Designing a minibinder against an S-layer homology domain-containing protein

The starting design was a 71-residue minibinder that laid its third helix, and loop residues preceding it, against a largely helical surface of an S-layer homology domain-containing protein from Eubacteriales. All structures here were modeled, and every effect on binding is a prediction drawn from them.

Target sequence: MKWGTRMTAAALALTLAVSSAPAKAYSLPYGDVNDQYWAYLDILYSSQWGLLQGREDGNFHPEDTLTRAEFVSILARVGNVQLSRYPGSDFQDVAESAWYAQAVNWAHRMGVASGVGNGCFDPNGAVTREQMATMSYQFLKSMGITYGNDNTALPYSDADSISDWALDAVKAMYTSKLLTGREDGTFDPFAPTSRAEAAAMARRLYVNLDD

Starting binder: MKKEEEREKALKKLKELKEKISEEKFKEIVEYLKEKDPNFGKIFKVDFETGEIEASARFIDFLILIIIVLN

Computed backbone of the complex, before any changes:
């Protein structure tokens, strides 16, 4: 397909005005995320495709942390999972009536996420960055997508602190370029995952699943 | 297939939008995305000589969104 033809700036502006303000349809409704925020485009995309939503106050809260239950629920939305197929309660700390119960069941039964021991999932605990990477990797595998890690050395200054159980997933996600480090050169494996980081991961996973 | 039909729809929308902006502006946006999205080169390929684009419908929709926001 060839992209050789161009319209002038004036013609572009006129055409956009005639098409009933499509630019307004692509603006974020959240006052706490401006177009200079590092995850602005990820949040806009994830919000528009229903992967993440704002909070009840009408803001996104991009720096707030996510729970383990919230993250597996985001993954279920990314995968368009029919949650009604996953009834019951696989964990003693997950009530069947909880809003996240079916997503937790799905994640457990499909190998996307594990419990934390003693029959518990810890649904309200913060999802750490290495847990987020691991769940994302296992999610892709559950969808038939496997990335090799090529035994790649990680560039992070704190790579040696990544838990042994998470290391293969972090390497694979880094090698596939689905995972990024922090600006200070760390991965920060035990830090809580922010909502902005989850929006970026959700967007990357969602666009990669289409292929 | 449904996937390919969705991709063709997305490409048509992108082509129409690209015709409304300059080739220089489109290239600037692609270079911006390459810097902001470390996965960019894996999932999006464009040949500026032929205009051919290799990407999924979901990524093309993401690119359309970005062009509208940045432009």
């Amino acid at each position: 397909m060839k992209w050789g033809t161009r319209m002038t700036a004036a013609a572009l502006a006129l055409t956009l005005a005639v098409s009933s303000a499509p630019a307004k349809a692509y603006s974020l409704p959240y006052g706490d995320v401006n177009d200079q925020y590092w995850a602005y485009l990820d949040i806009l995309y994830s919000s528009q495709w229903g992967l993440l939503q704002g909070r009840e106050d009408g803001n996104f809260h991009p720096e707030d942390t996510l729970t383990r239950a919230e993250f597996v629920s985001i993954l279920a939305r990314v995968g368009n999972v029919q949650l009604s197929r996953y009834p019951g309660s696989d964990f003693q700390d997950v009530a069947e009536s909880a809003w996240y119960a079916q997503a937790v069941n799905w994640a457990h039964r499909m190998g996307v996420a594990s419990g934390v021991g003693n029959g518990c999932f810890d649904p309200n605990g913060a999802v750490t960055r290495e847990q987020m990477a691991t769940m994302s990797y296992q999610f892709l595998k559950s969808m038939g997508i496997t990335y090799g890690n090529d035994n790649t050395a990680l560039p992070y200054s704190d790579a040696d602190s990544i838990s042994d159980w998470a290391l293969d997933a972090v390497k694979a996600m880094y090698t596939s370029k689905l995972l990024t480090g922090r600006e200070d050169g760390t991965f920060d494996p035990f830090a809580p995952t922010s909502r902005a980081e989850a929006a970026a991961m959700a967007r990357r996973l969602y666009v990669n699943l289409d292929d | 297939m449904k996937k390919e039909e969705e991709r063709e729809k997305a490409l048509k929308k992108l082509k129409e939008l690209k015709e409304k902006i300059s080739e220089e502006k489109f290239k600037e946006i692609v270079e911006y995305l390459k810097e902001k999205d470390p996965n960019f080169g894996k999932i999006f390929k464009v040949d500026f000589e032929t205009g051919e684009i290799e990407a999924s419908a979901r990524f093309i929709d993401f690119l359309i969104l970005i062009i509208i926001v940045l432009n």

Along that helix, binder Arg58 hydrogen-bonded to target Tyr45, Tyr206 and Asp210, Phe59 rested on target Val207, and Phe62 and Leu65 lay against target Tyr45 and nearby residues. From a loop, binder Asp37 formed a salt bridge with target Arg203, while Asn39 hydrogen-bonded to target Ser176 and Asn208. Each candidate was built on the baseline, the best design up to that point, and compared with it.

1. With lysine in place of Glu19, lysine in place of Arg58 and tryptophan in place of Phe62, the predicted association deteriorated. The candidate could not be placed reliably. Glu19 had no steady contact, so suspicion fell on the other two: lysine lacks arginine's broad hydrogen-bonding head, and tryptophan might crowd target Tyr45 and Arg203.

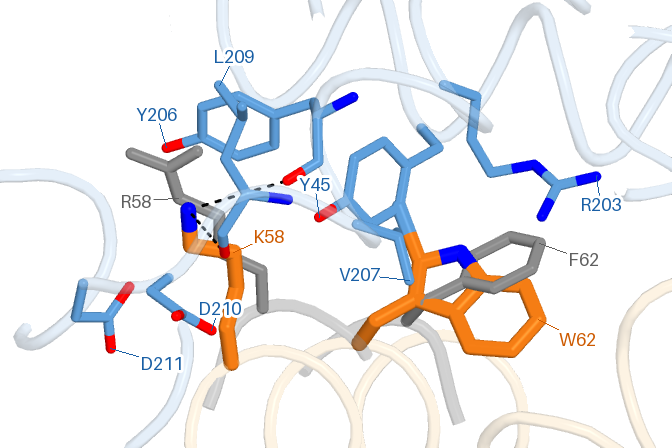
Lysine at 58 and tryptophan at 62 near target Tyr45, Arg203 and Tyr206, with old side chains gray, new ones orange and target residues blue. Throughout, dashed lines are the polar contacts of just the one model drawn; only those that persist from model to model count as bonds in the text.

2. Given glutamate in place of Lys20 and proline in place of Glu23, the complex was expected to form about as readily. Neither original residue touched the target consistently, but the candidate's placement was uncertain, which limited any interpretation.

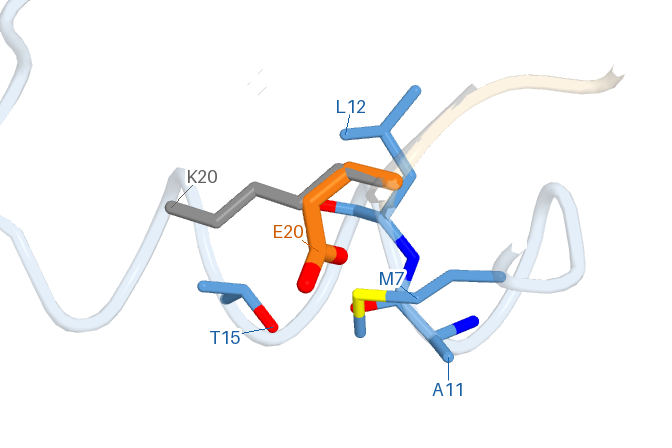
Glutamate in place of Lys20, overlaid on the earlier pose near target Met7, Ala11, Leu12 and Thr15.

3. As a result of tyrosine in place of Phe59, predicted affinity increased. The ring stayed on target Val207, and the added hydroxyl showed no hydrogen bond. The binder shifted, bringing its Lys3 to target Asp211 and its Glu28 and Tyr32 to target Trp3, while Asn39 lost its bond to target Ser176. The benefit may have come from this reseating, and Tyr59 entered the baseline.

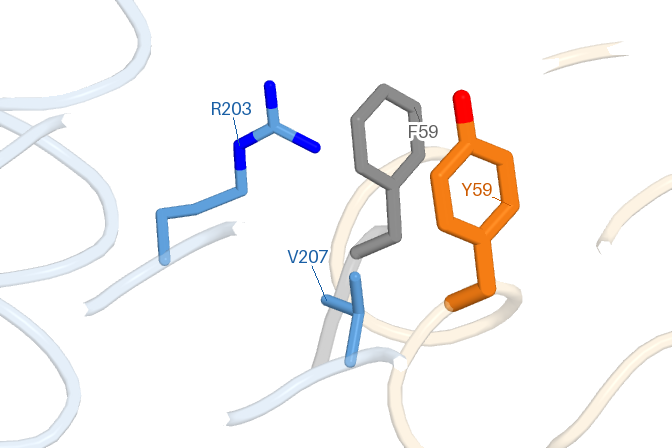
Tyrosine in place of Phe59 beside target Arg203 and Val207.

4. When the binder carried glutamine in place of Asn39, its computed affinity rose. In the shifted pose, asparagine had only grazed the target. Glutamine hydrogen-bonded to the backbone of target Ser176 and to Asn208, and lay against Lys177 and Leu178. Its extra methylene probably gave the amide the reach to recover those bonds, and it was kept.

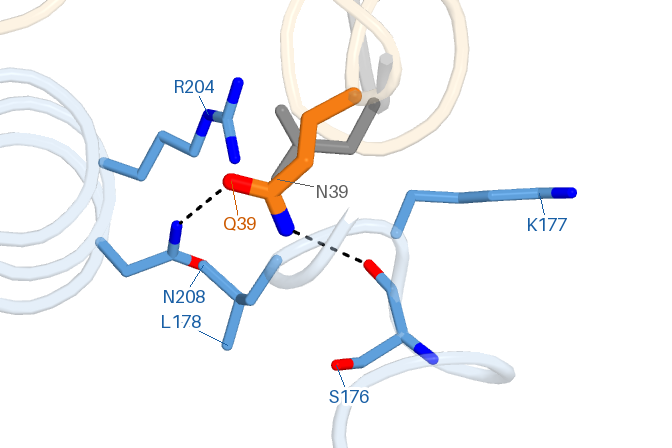
Glutamine in place of Asn39 among target Ser176, Lys177, Leu178 and Asn208.

5. Leucine in place of Ile68 left the modeled binder no more or less sticky. The pose moved, and contact with target Thr15 gave way to contacts with Leu16 and Tyr26, apparently an even exchange between similar hydrophobic side chains. The baseline stood.

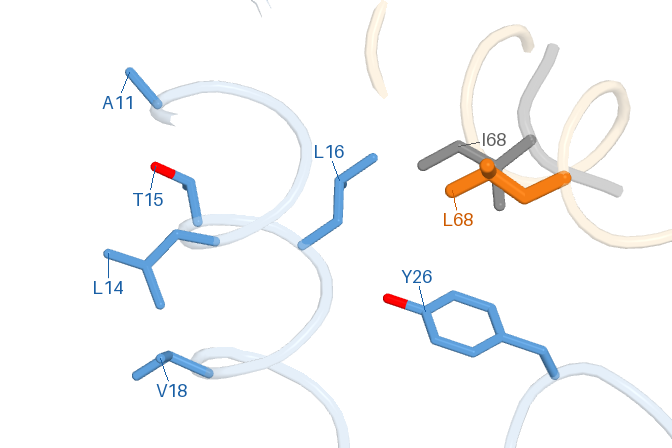
Leucine in place of Ile68 near target Thr15, Leu16 and Tyr26.

6. The candidate with isoleucine in place of Arg58, tyrosine in place of Asp61 and glutamate in place of Phe62 was predicted to bind far worse. No dependable pose emerged. Isoleucine could not supply arginine's side-chain hydrogen bond, tyrosine added bulk beside target Trp49, and glutamate put a charge where a ring had covered target Leu41 and Tyr45. Any of these could have contributed.

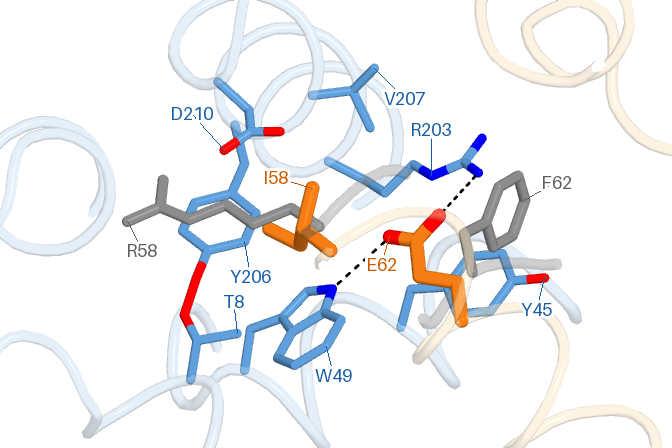
Isoleucine at 58 and glutamate at 62 near target Tyr45, Arg203, Tyr206 and Val207.

7. With threonine in place of Ile66, the modeled association seemed to hold. Threonine, also beta-branched, still touched target Leu41, suggesting that this contact did not need a fully hydrophobic side chain. The baseline did not change.

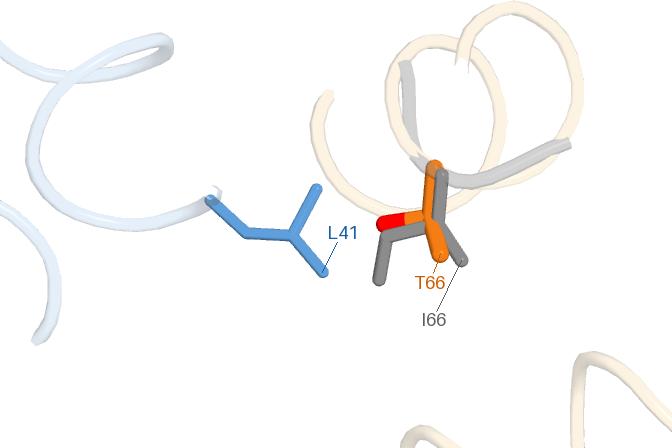
Threonine in place of Ile66 beside target Leu41.

8. Given leucine in place of Ile43, threonine in place of Ile66 and lysine in place of Leu70, the complex was expected to form more readily. Isoleucine at 43 had skimmed target Val207 and Asn208, whereas leucine settled against Asp211 in a shifted pose. Position 66 drew back from target Leu41, and position 70 left target Trp3. Threonine alone had been neutral, which pointed toward the other substitutions or their combination. All three were carried forward.

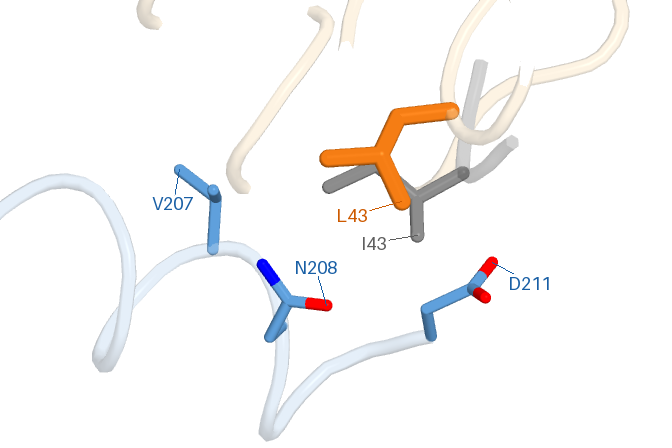
Leucine in place of Ile43 near target Val207, Asn208 and Asp211.

9. As a result of alanine in place of Lys3, threonine in place of Ser56 and phenylalanine in place of Tyr59, predicted affinity fell sharply. Position 56 traded its hydrogen bond with target Asp210 for one to the Val207 backbone, and the binder's backbone at 57 and 58 also let go of Asp210. Alanine removed a positive charge near this acidic tail, while binder Glu6 came close to target Asp211, a likely repulsion, although Arg58 gained a salt bridge there. Phenylalanine also undid an earlier gain, so the blame could not be apportioned.

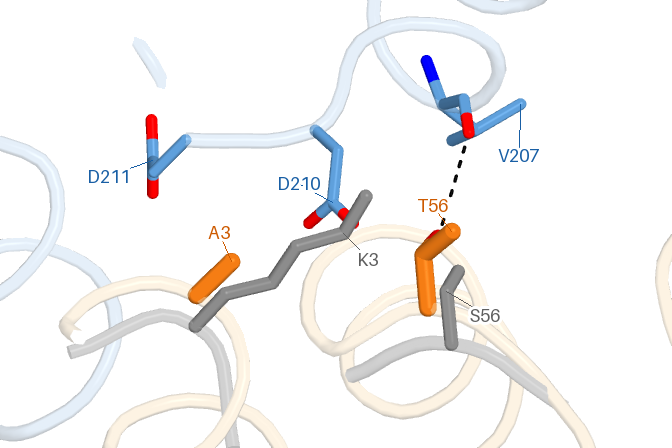
Threonine at 56 and alanine at 3 near target Val207, Asp210 and Asp211.

10. When the binder carried asparagine in place of both Ser56 and Asp61, its computed affinity rose. Asn56 bonded to the backbone of target Val207, and Asn61 kept the contact with target Trp49, where a neutral amide may be easier to shield from water than a carboxylate. Binder Leu43 moved onto target Asn208 and Arg58 reached Leu209. The bonds to target Asp210 vanished here too, so they were apparently dispensable. Both substitutions joined the baseline, their separate effects unresolved.

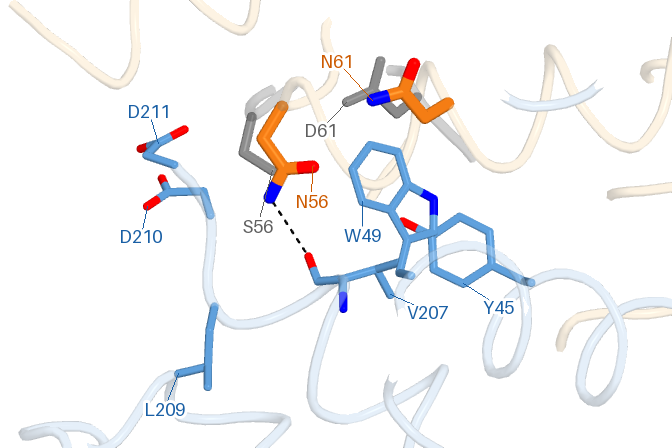
Asparagines at 56 and 61 near target Trp49, Val207, Leu209 and Asp210.

11. Arginine in place of Lys12 and leucine in place of Ile53 left the binder's predicted stickiness about the same. The pose shifted, but both substitutions were conservative and neither position engaged the target steadily before or after.

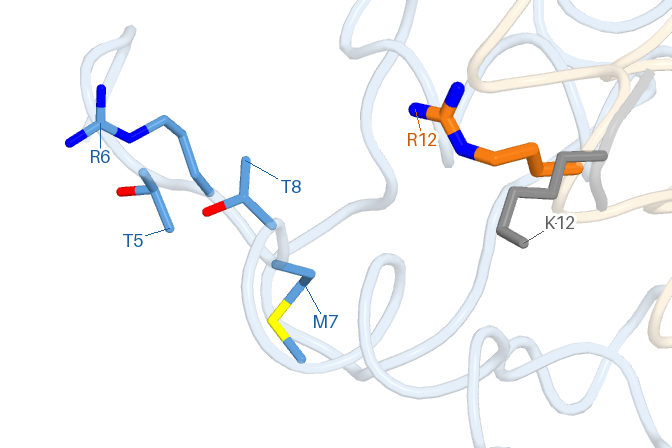
Arginine in place of Lys12 near target Thr5, Arg6, Met7 and Thr8.

12. The candidate with lysine in place of Ile68 was predicted to bind about equally well. Isoleucine had by now lost steady contact, and lysine merely brushed target Ala21 and Tyr26. A position this peripheral could apparently accept a charge.

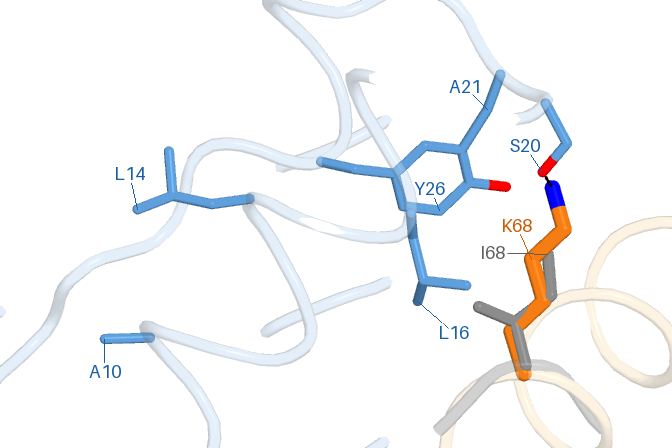
Lysine in place of Ile68 near target Ala21 and Tyr26.

13. With serine in place of Lys2, the computed association seemed to hold. Lysine had only a glancing contact with target Asp211, and serine had no steady one, suggesting that this charge pair contributed little.

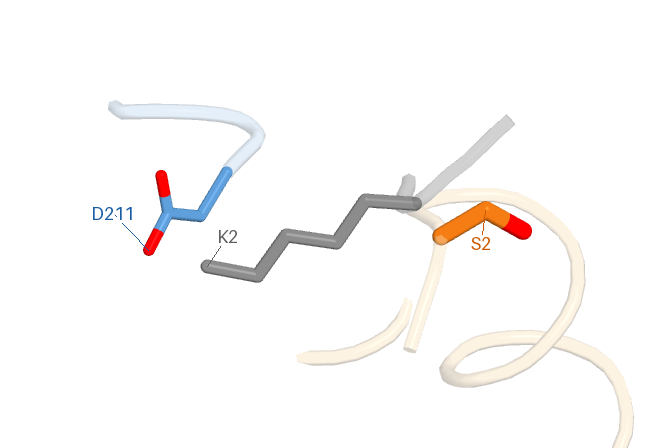
Serine in place of Lys2 near target Asp211.

14. Given aspartate in place of Glu8, the complex was expected to form about as readily. This first-helix position kept its charge and stayed clear of the target.

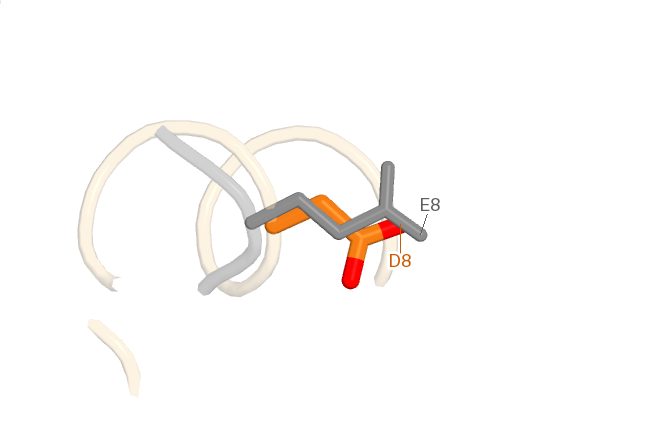
Aspartate in place of Glu8, with no target residue close enough to be drawn.

15. As a result of methionine in place of Arg58, predicted affinity decreased. Methionine preserved the main-chain bond to target Tyr45 and still lay along Tyr206 and Val207, but lost the hydrogen bonds to the backbone of Tyr206 and Leu209, along with the packing against Leu209. This isolated substitution suggested that arginine's guanidinium group mattered beyond its aliphatic stem, consistent with the earlier lysine and isoleucine candidates.

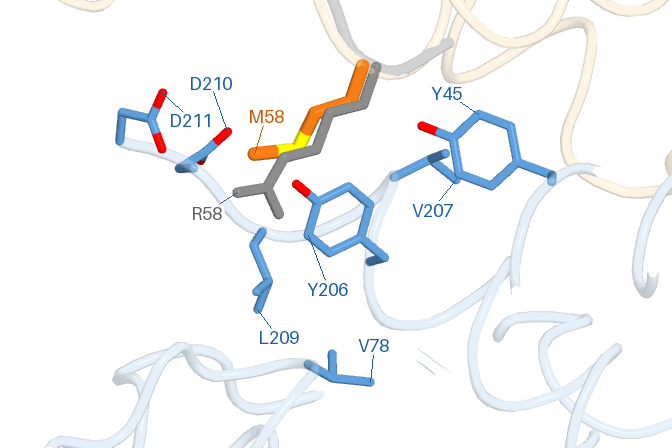
Methionine in place of Arg58 among target Tyr45, Tyr206, Val207 and Leu209.

16. When the binder carried methionine in place of Lys36, isoleucine in place of Glu52 and asparagine in place of Tyr59, its computed affinity fell. Position 36 gave up a faint contact with target Trp38, position 52 stayed off the interface, and Asn59 scarcely reached target Val207. Losing the ring over that valine was a plausible, though unisolated, cause. A new salt bridge from binder Asp37 to target Arg204 did not compensate.

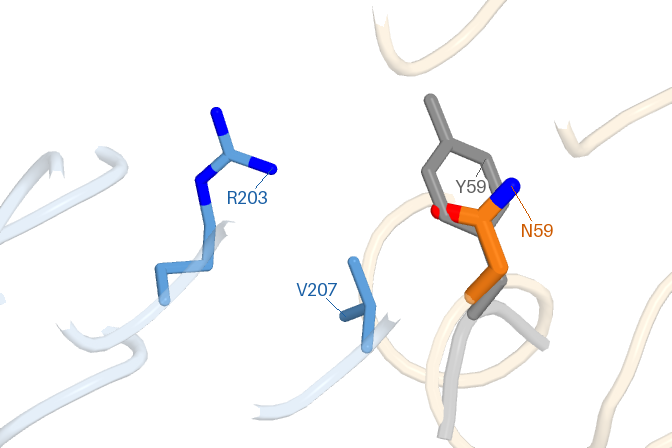
Asparagine in place of Tyr59 beside target Arg203 and Val207.

17. Tryptophan in place of both Glu52 and Ile68, with leucine in place of Val69, made the modeled binder less sticky. Trp52 found no steady partner, Trp68 reached target Leu16, Pro22 and Tyr26, and position 69 moved from target Tyr40 to Leu44. The added contacts did not explain the decline.

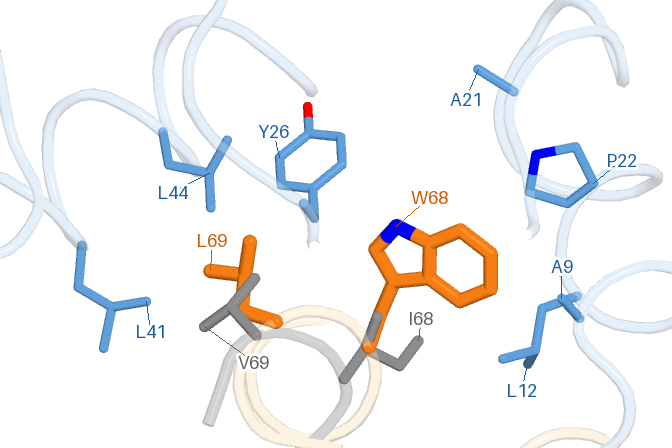
Tryptophan at 68 and leucine at 69 near target Pro22, Tyr26, Leu41 and Leu44.

18. The candidate with glutamate in place of Asp37 was predicted to bind worse. The salt bridge to target Arg203 survived, but the binder shifted, regaining backbone bonds to target Asp210 while Leu43 left target Asn208 and Arg58 lost its packing against Leu209. The longer side chain may have preserved the bridge at the cost of a better overall fit.

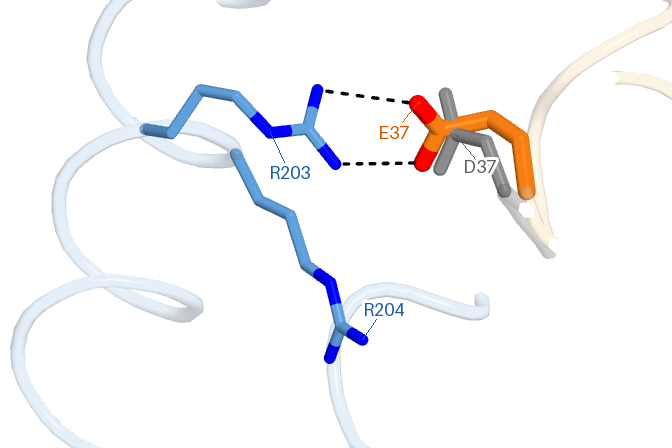
Glutamate in place of Asp37 beside target Arg203 and Arg204.

The best design was candidate 10, which carried Gln39, Leu43, Asn56, Tyr59, Asn61, Thr66 and Lys70. It was predicted to bind far better than the start, with a confidently modeled interface.

Final binder: MKKEEEREKALKKLKELKEKISEEKFKEIVEYLKEKDPQFGKLFKVDFETGEIEANARYINFLILTIIVKN

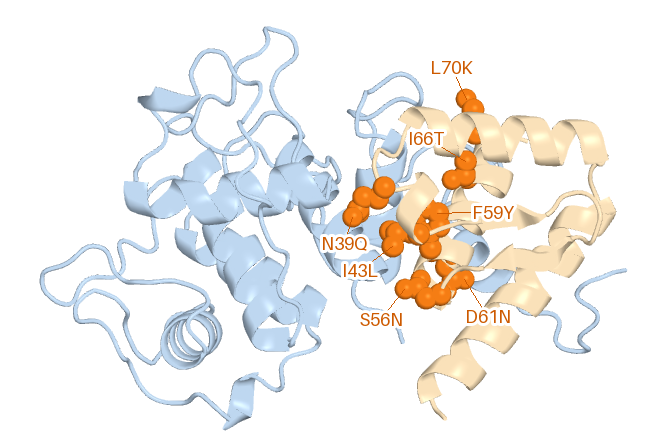
The final complex, with the target pale blue, the binder pale orange and side chains that differ from the start as orange spheres.

The predictions favored a binder that gripped the target's Arg203 to Leu209 stretch and the neighboring Leu41, Tyr45 and Trp49 surface. The clearest preferences were arginine at binder position 58 to bond to the target's backbone, tyrosine at 59 over Val207, glutamine at 39 to reach Ser176 and Asn208, and the shorter acid, aspartate, at 37 opposite Arg203. Leucine at 43 and asparagines at 56 and 61 were favored only in combinations. Phe62 and Leu65 supplied hydrophobic cover for target Tyr45, though neither was varied alone.

The models argued against replacing Arg58 or lengthening Asp37 and, less directly, against removing the ring at 59, putting charge or extra bulk at 62, or loading the periphery with large hydrophobic residues. Binder positions 2, 8, 12, 53 and 66 tolerated the changes tried, and 68 accepted leucine or lysine. Extra contacts with the target's N-terminal segment or Asp210 did not reliably improve predicted binding.